User: The target is a GIY-YIG domain-containing protein, and the site is a strand edge flanked by helices.

Target: MEEFVVYILYSEKFNKNYTGFTSNLIERFKSHNRLEAKGYTLKFRPWKVIHLEFFNSKSEAMKREKYLKTGIGREFIKDLIQKL

Starting nanobody, numbered sequentially: QVQLVESGGGLVQAGDSLRLSCAASGRTFKYYVIAWFRQAPGKEREFVAAIIMPLGLTYYADSVRGRFTISKDNAKNTVNLRMNSLKSEDTAIYYCAAISGKRVSFYNLEKNVKYWGQGTQVTVSS

Co-folded model of the target and the binder:
Amino acid sequence: MEEFVVYILYSEKFNKNYTGFTSNLIERFKSHNRLEAKGYTLKFRPWKVIHLEFFNSKSEAMKREKYLKTGIGREFIKDLIQKL
Amino acid sequence: QVQLVESGGGLVQAGDSLRLSCAASGRTFKYYVIAWFRQAPGKEREFVAAIIMPLGLTYYADSVRGRFTISKDNAKNTVNLRMNSLKSEDTAIYYCAAISGKRVSFYNLEKNVKYWGQGTQVTVSS
């Protein structure tokens, strides 16, 4: 079973995206969409998940998240959003 | 391997409700997507609704938003599609689908389907 997930959120209303990783997607999604009192994800609610990648190790998930936050990774995300 | 069996299809009148069920058996994954697609005669198969397991997040096609509800029944280990206010345009074969893999993108969920059910016919008459 995969224990870590890299996720990409999209706010259709504001055309904004967010990339993170977690070992507890349910709680993290609730935090971004409903519970977090301030910050970037609060400003652009509501969010939906548009992409998930599952990993058996924390280090691989962290490496992938870091990659997705680079210029090349941003192009991958832009392509995902454009295809919506 | 995962096996999917749909049930609950049938002939109904416009305005009626139906509930489809998708029973999944075999190996399960911590995170996967169960989706419903439908194919009307002479048309391409189209996305209807999806639920991300175990999160319970749901997505709907615009044509069914507000009328259909996808949910999981944990006791029966099924994914259900409650279809209210049915229209003749909803007539189709409805397929349950499972997306299980390392990467899942929602822009073209059908491309990521790993397992298909055999389908159940829903016919809505005026």

How do they meet?

Model: All structures and outcomes here are predicted rather than measured. The binder's CDR3 pairs backbone to backbone with target I50, L52 and F54, and its Y107 rests on target L80, K83 and L84. CDR2 covers target L25, I26 and F29.

User: What does R103Y+Y107L do to the binder?

Model: It is computed to be unfavorable. The changes replace a salt bridge to target E53 and a ring lying on the target's L80 helix. No reliable pose emerges to separate their effects.

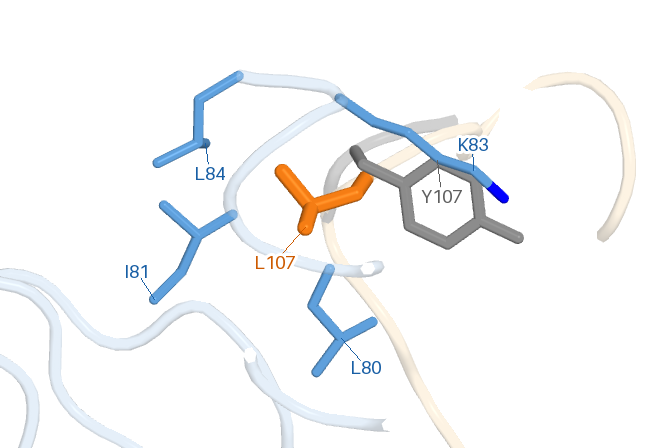
Y107L beside target L80, K83 and L84, with the old side chain gray, the new orange and target residues blue. The close-ups each come from a single predicted structure, whose polar contacts are dashed; the text follows the consensus of the predictions, so the two can differ.

User: And Y59E+G101I?

Model: This too is computed to be unfavorable against the start. Binder Y59 lies against target K48 and hydrogen-bonds to the V49 backbone, while binder G101 grazes target F54. Their replacements cannot be placed with confidence.

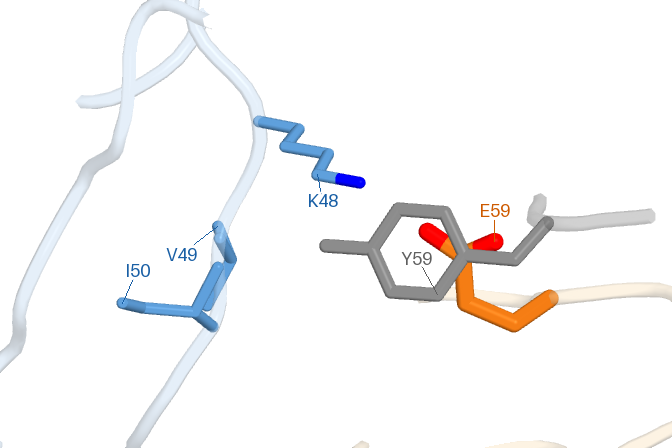
Y59E near target K48, V49 and I50.

User: What about P54R+Y59L?

Model: The variant is computed to be favorable and becomes the current lead. Where proline only brushes target I26, arginine forms a salt bridge with target E3 and leans on target F54. Binder L59 gives up tyrosine's hydrogen bond, so the new charge pair may be outweighing a loss.

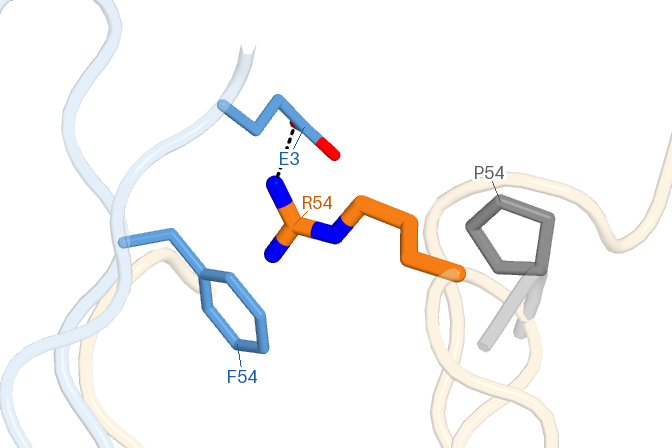
P54R with target E3 and F54, the old binder overlaid on the new pose.

User: Building on that, R103E+S105M?

Model: That is computed to be strongly unfavorable, with no dependable pose. Binder R103 pairs with target E53, and binder S105 hydrogen-bonds to target H51. Glutamate might repel E53, and methionine lacks serine's hydroxyl.

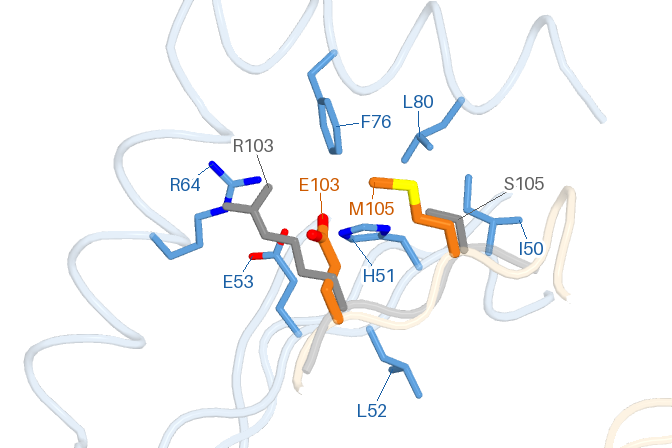
R103E+S105M among target H51, E53 and R64.

User: How does S105N+Y107V fare?

Model: It is computed to be unfavorable. Valine retains tyrosine's helix contacts, but asparagine loses the hydrogen bond to target H51, which may explain the decline.

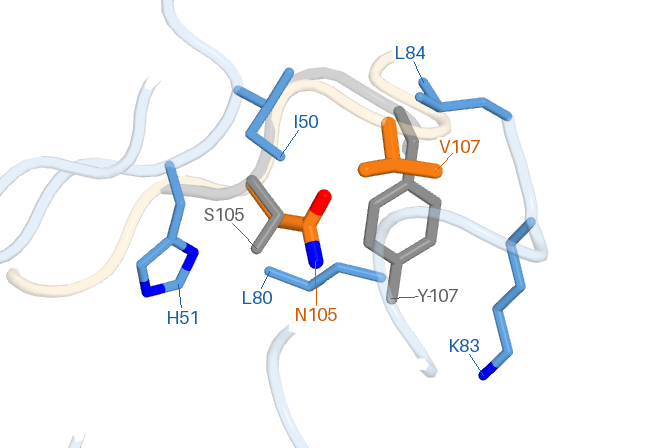
S105N+Y107V beside target H51, L80, K83 and L84.

User: L55T+Y107I?

Model: The pair is computed to be about neutral, so the current lead stays. The smaller threonine keeps target L25 but loses target F54, while isoleucine holds the helix and adds target I50.

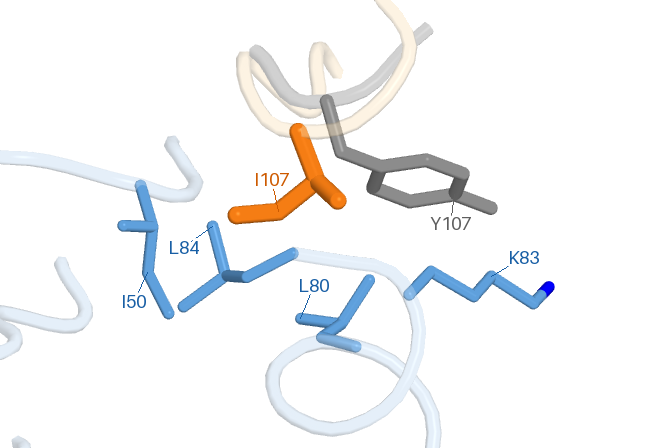
Y107I against target I50, L80, K83 and L84.

User: What happens with R54Y+Y107Q?

Model: The result is computed to be unfavorable. Glutamine keeps the helix contacts and hydrogen-bonds to the target's L80 backbone, but tyrosine cannot replace the salt bridge to target E3, plausibly the greater effect.

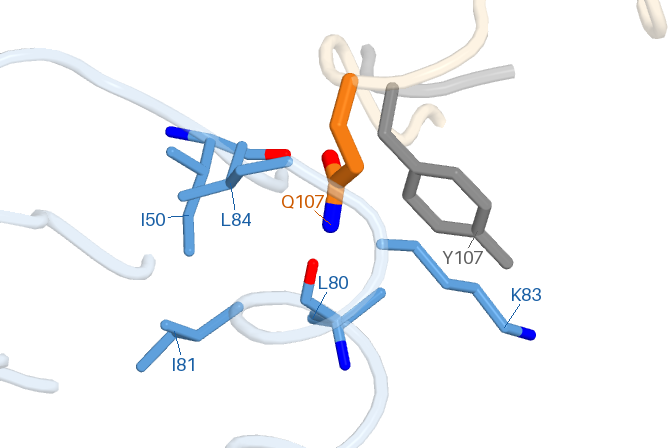
Y107Q beside target L80, K83 and L84.

User: And I52L+V104A?

Model: This variant is computed to be highly unfavorable, and its pose is uncertain. Both original residues meet target L52, isoleucine through packing and valine through a backbone hydrogen bond. Alanine favors strands less than valine and may loosen that pairing.

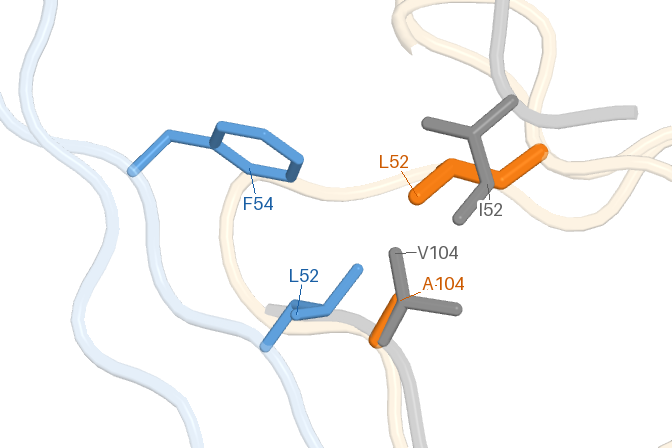
I52L+V104A near target L52 and F54.

User: What about R54Y+L57V?

Model: It is computed to be unfavorable. Tyrosine touches target E3 without complementing its charge, and the shorter valine trades target I26 and V49 for L25. Either could contribute.

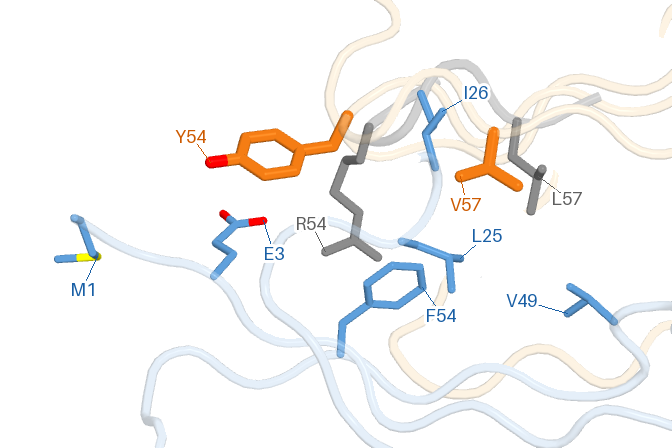
R54Y+L57V among target E3, L25, I26 and V49.

User: R54F+Y107I?

Model: Against the current lead, this is computed to be unfavorable. Phenylalanine meets target E2, and the E3 salt bridge disappears. Isoleucine makes the same contacts as in the neutral variant, which points toward the missing arginine.

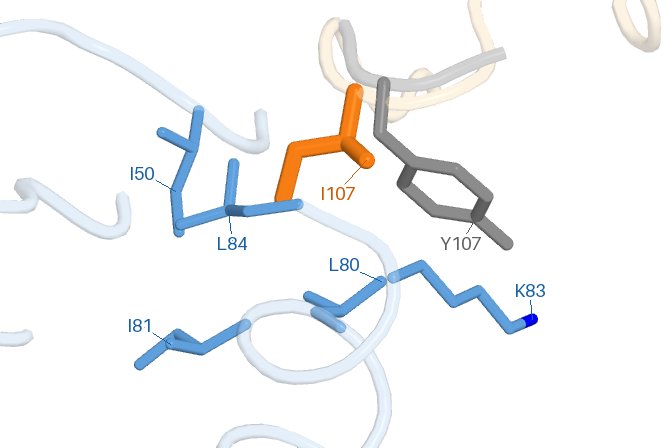
Y107I with target I50, L80, K83 and L84.

User: How about V104M+F106V?

Model: The effect is computed to be roughly neutral, and neither change is kept. Backbone bonds to target L52 and I50 survive. Methionine gains target F54, perhaps offsetting the ring's lost contacts with target V49 and L52.

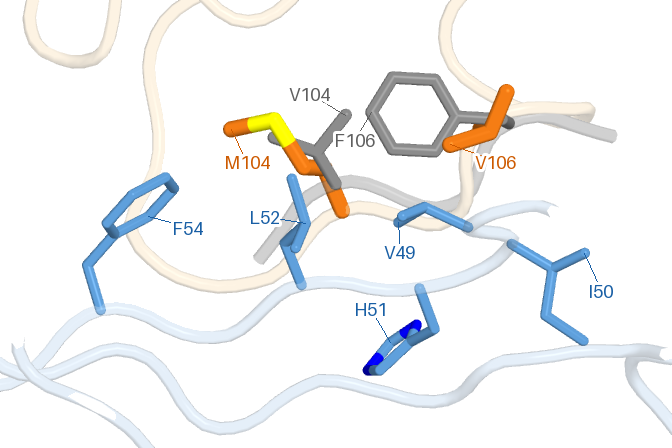
V104M+F106V along target V49 to L52 and F54.

User: And L59F+V104A?

Model: That is computed to be very unfavorable, leaving no trustworthy pose. Binder L59 hardly reaches target V49, whereas binder V104 pairs with target L52. A second large setback involving V104A casts suspicion on alanine, though neither isolates it.

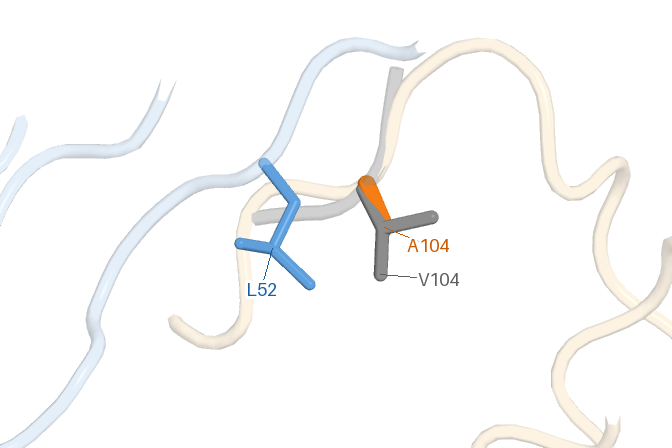
V104A beside target L52.

User: What does R103I+Y107P do?

Model: It is computed to be favorable and takes over as the current lead. Isoleucine still touches target E53, shedding both the salt bridge and a like-charge approach to target R64. Proline keeps tyrosine's helix contacts. Less repulsion or a stiffer loop could account for the gain.

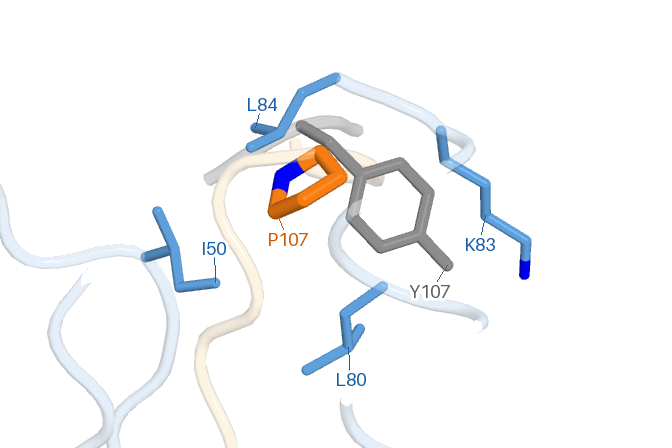
Y107P near target I50, L80, K83 and L84.

User: From there, Y32R+L59Y?

Model: This is computed to be favorable, and both changes join the current lead. Binder Y32 has no steady partner, but arginine bridges to target E3 and rests on target F54. Restored binder Y59 covers target K48 and V49 and regains the backbone hydrogen bond leucine lacks. Both may help.

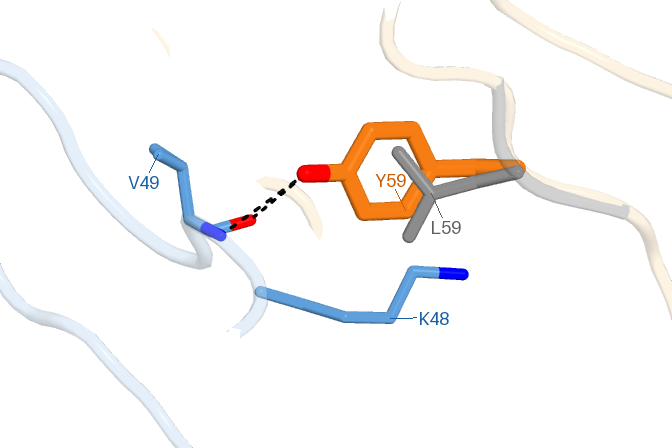
L59Y with target K48 and V49, the old binder overlaid on the new pose.

User: L55F+L57I?

Model: The combination is computed to be unfavorable. Phenylalanine adds target F54 to leucine's contacts, but isoleucine leaves target F29 and V49 for L25 and I26. CDR3 also loses some strand packing, suggesting a shifted fit.

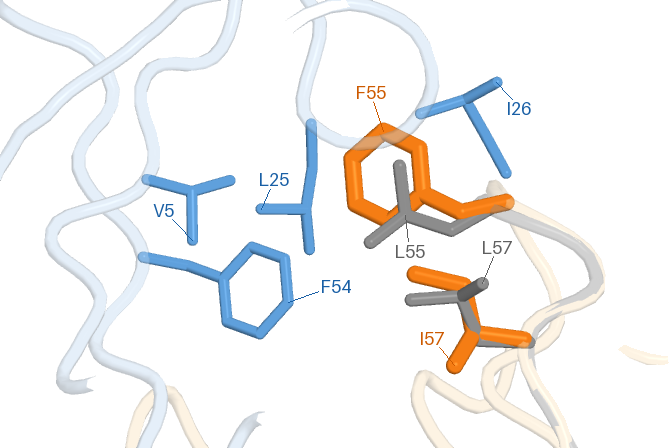
L55F+L57I near target L25, I26 and F54, with the old binder superimposed on the new pose.

User: What about L55F+V104I?

Model: It is also computed to be unfavorable. Phenylalanine again reaches target F54, while isoleucine keeps the backbone bond to target L52 but loses valine's packing there. Binder Y59 loses its hydrogen bond, so the extra bulk may displace neighbors.

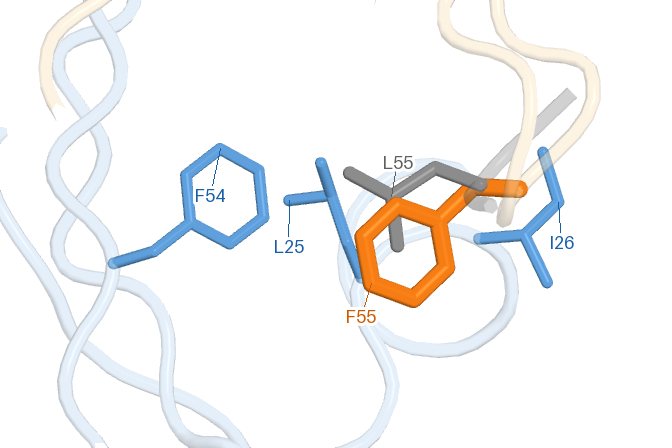
L55F beside target L25, I26 and F54, the old binder laid over the new pose.

User: And V104I+S105D?

Model: This variant is computed to be unfavorable. Isoleucine keeps target L52 and adds F54, but aspartate loses serine's hydrogen bond to target H51. Asparagine does likewise, suggesting that the small hydroxyl matters.

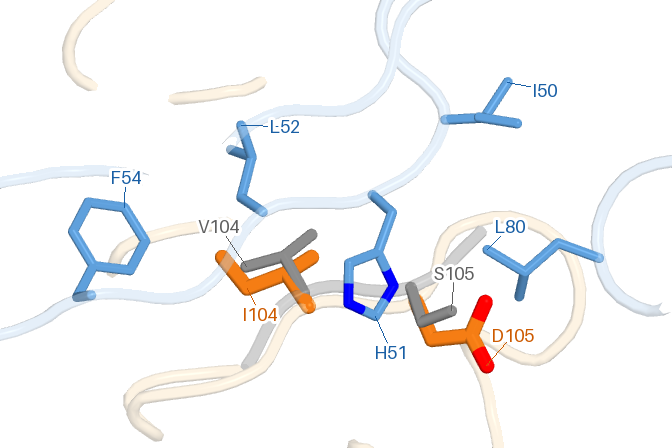
V104I+S105D along target H51, L52 and F54.

User: How does R32L+G101V fare?

Model: It is computed to be strongly unfavorable. Leucine loses arginine's hold on target E3 and F54, and valine lacks even glycine's faint touch on the latter. Replacing glycine might also strain CDR3.

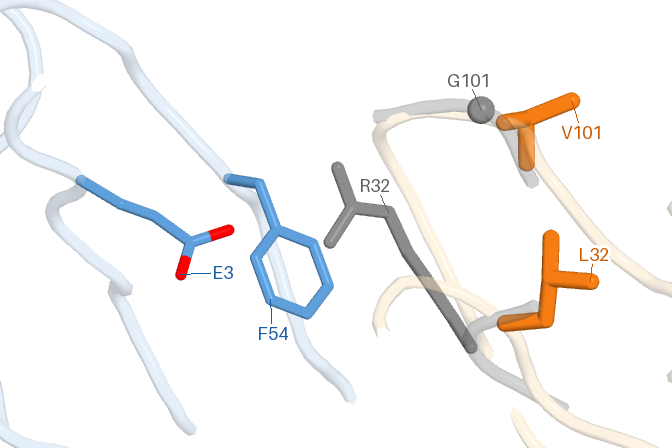
R32L+G101V near target E3 and F54.

User: Which design is best overall?

Model: The one carrying Y32R+P54R+R103I+Y107P is computed to be far more favorable than the start, with a confidently predicted interface.

Its sequence: QVQLVESGGGLVQAGDSLRLSCAASGRTFKYRVIAWFRQAPGKEREFVAAIIMRLGLTYYADSVRGRFTISKDNAKNTVNLRMNSLKSEDTAIYYCAAISGKIVSFPNLEKNVKYWGQGTQVTVSS

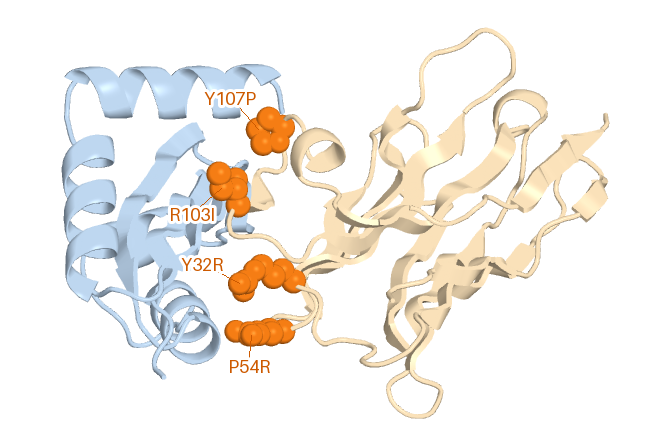
The final complex, target pale blue and binder pale orange, with side chains that differ from the start as orange spheres.

User: What does this target want from a binder?

Model: The predictions favor backbone pairing of binder K102, V104 and F106 with the target strand, plus serine at 105 for target H51. They favor arginines at binder 32 and 54 around target E3, leucines at 55 and 57 on the hydrophobic patch near target L25 and F29, and tyrosine at 59 over target K48 and V49. Binder 107 can cover the target's L80 helix with a compact proline, accompanied by an uncharged isoleucine at 103.

The changes come in pairs, so individual costs are inferred. Still, the predictions argue against aromatics at binder 54 or 55, glutamate at 103, alanine at 104, and replacing R32, G101 or S105.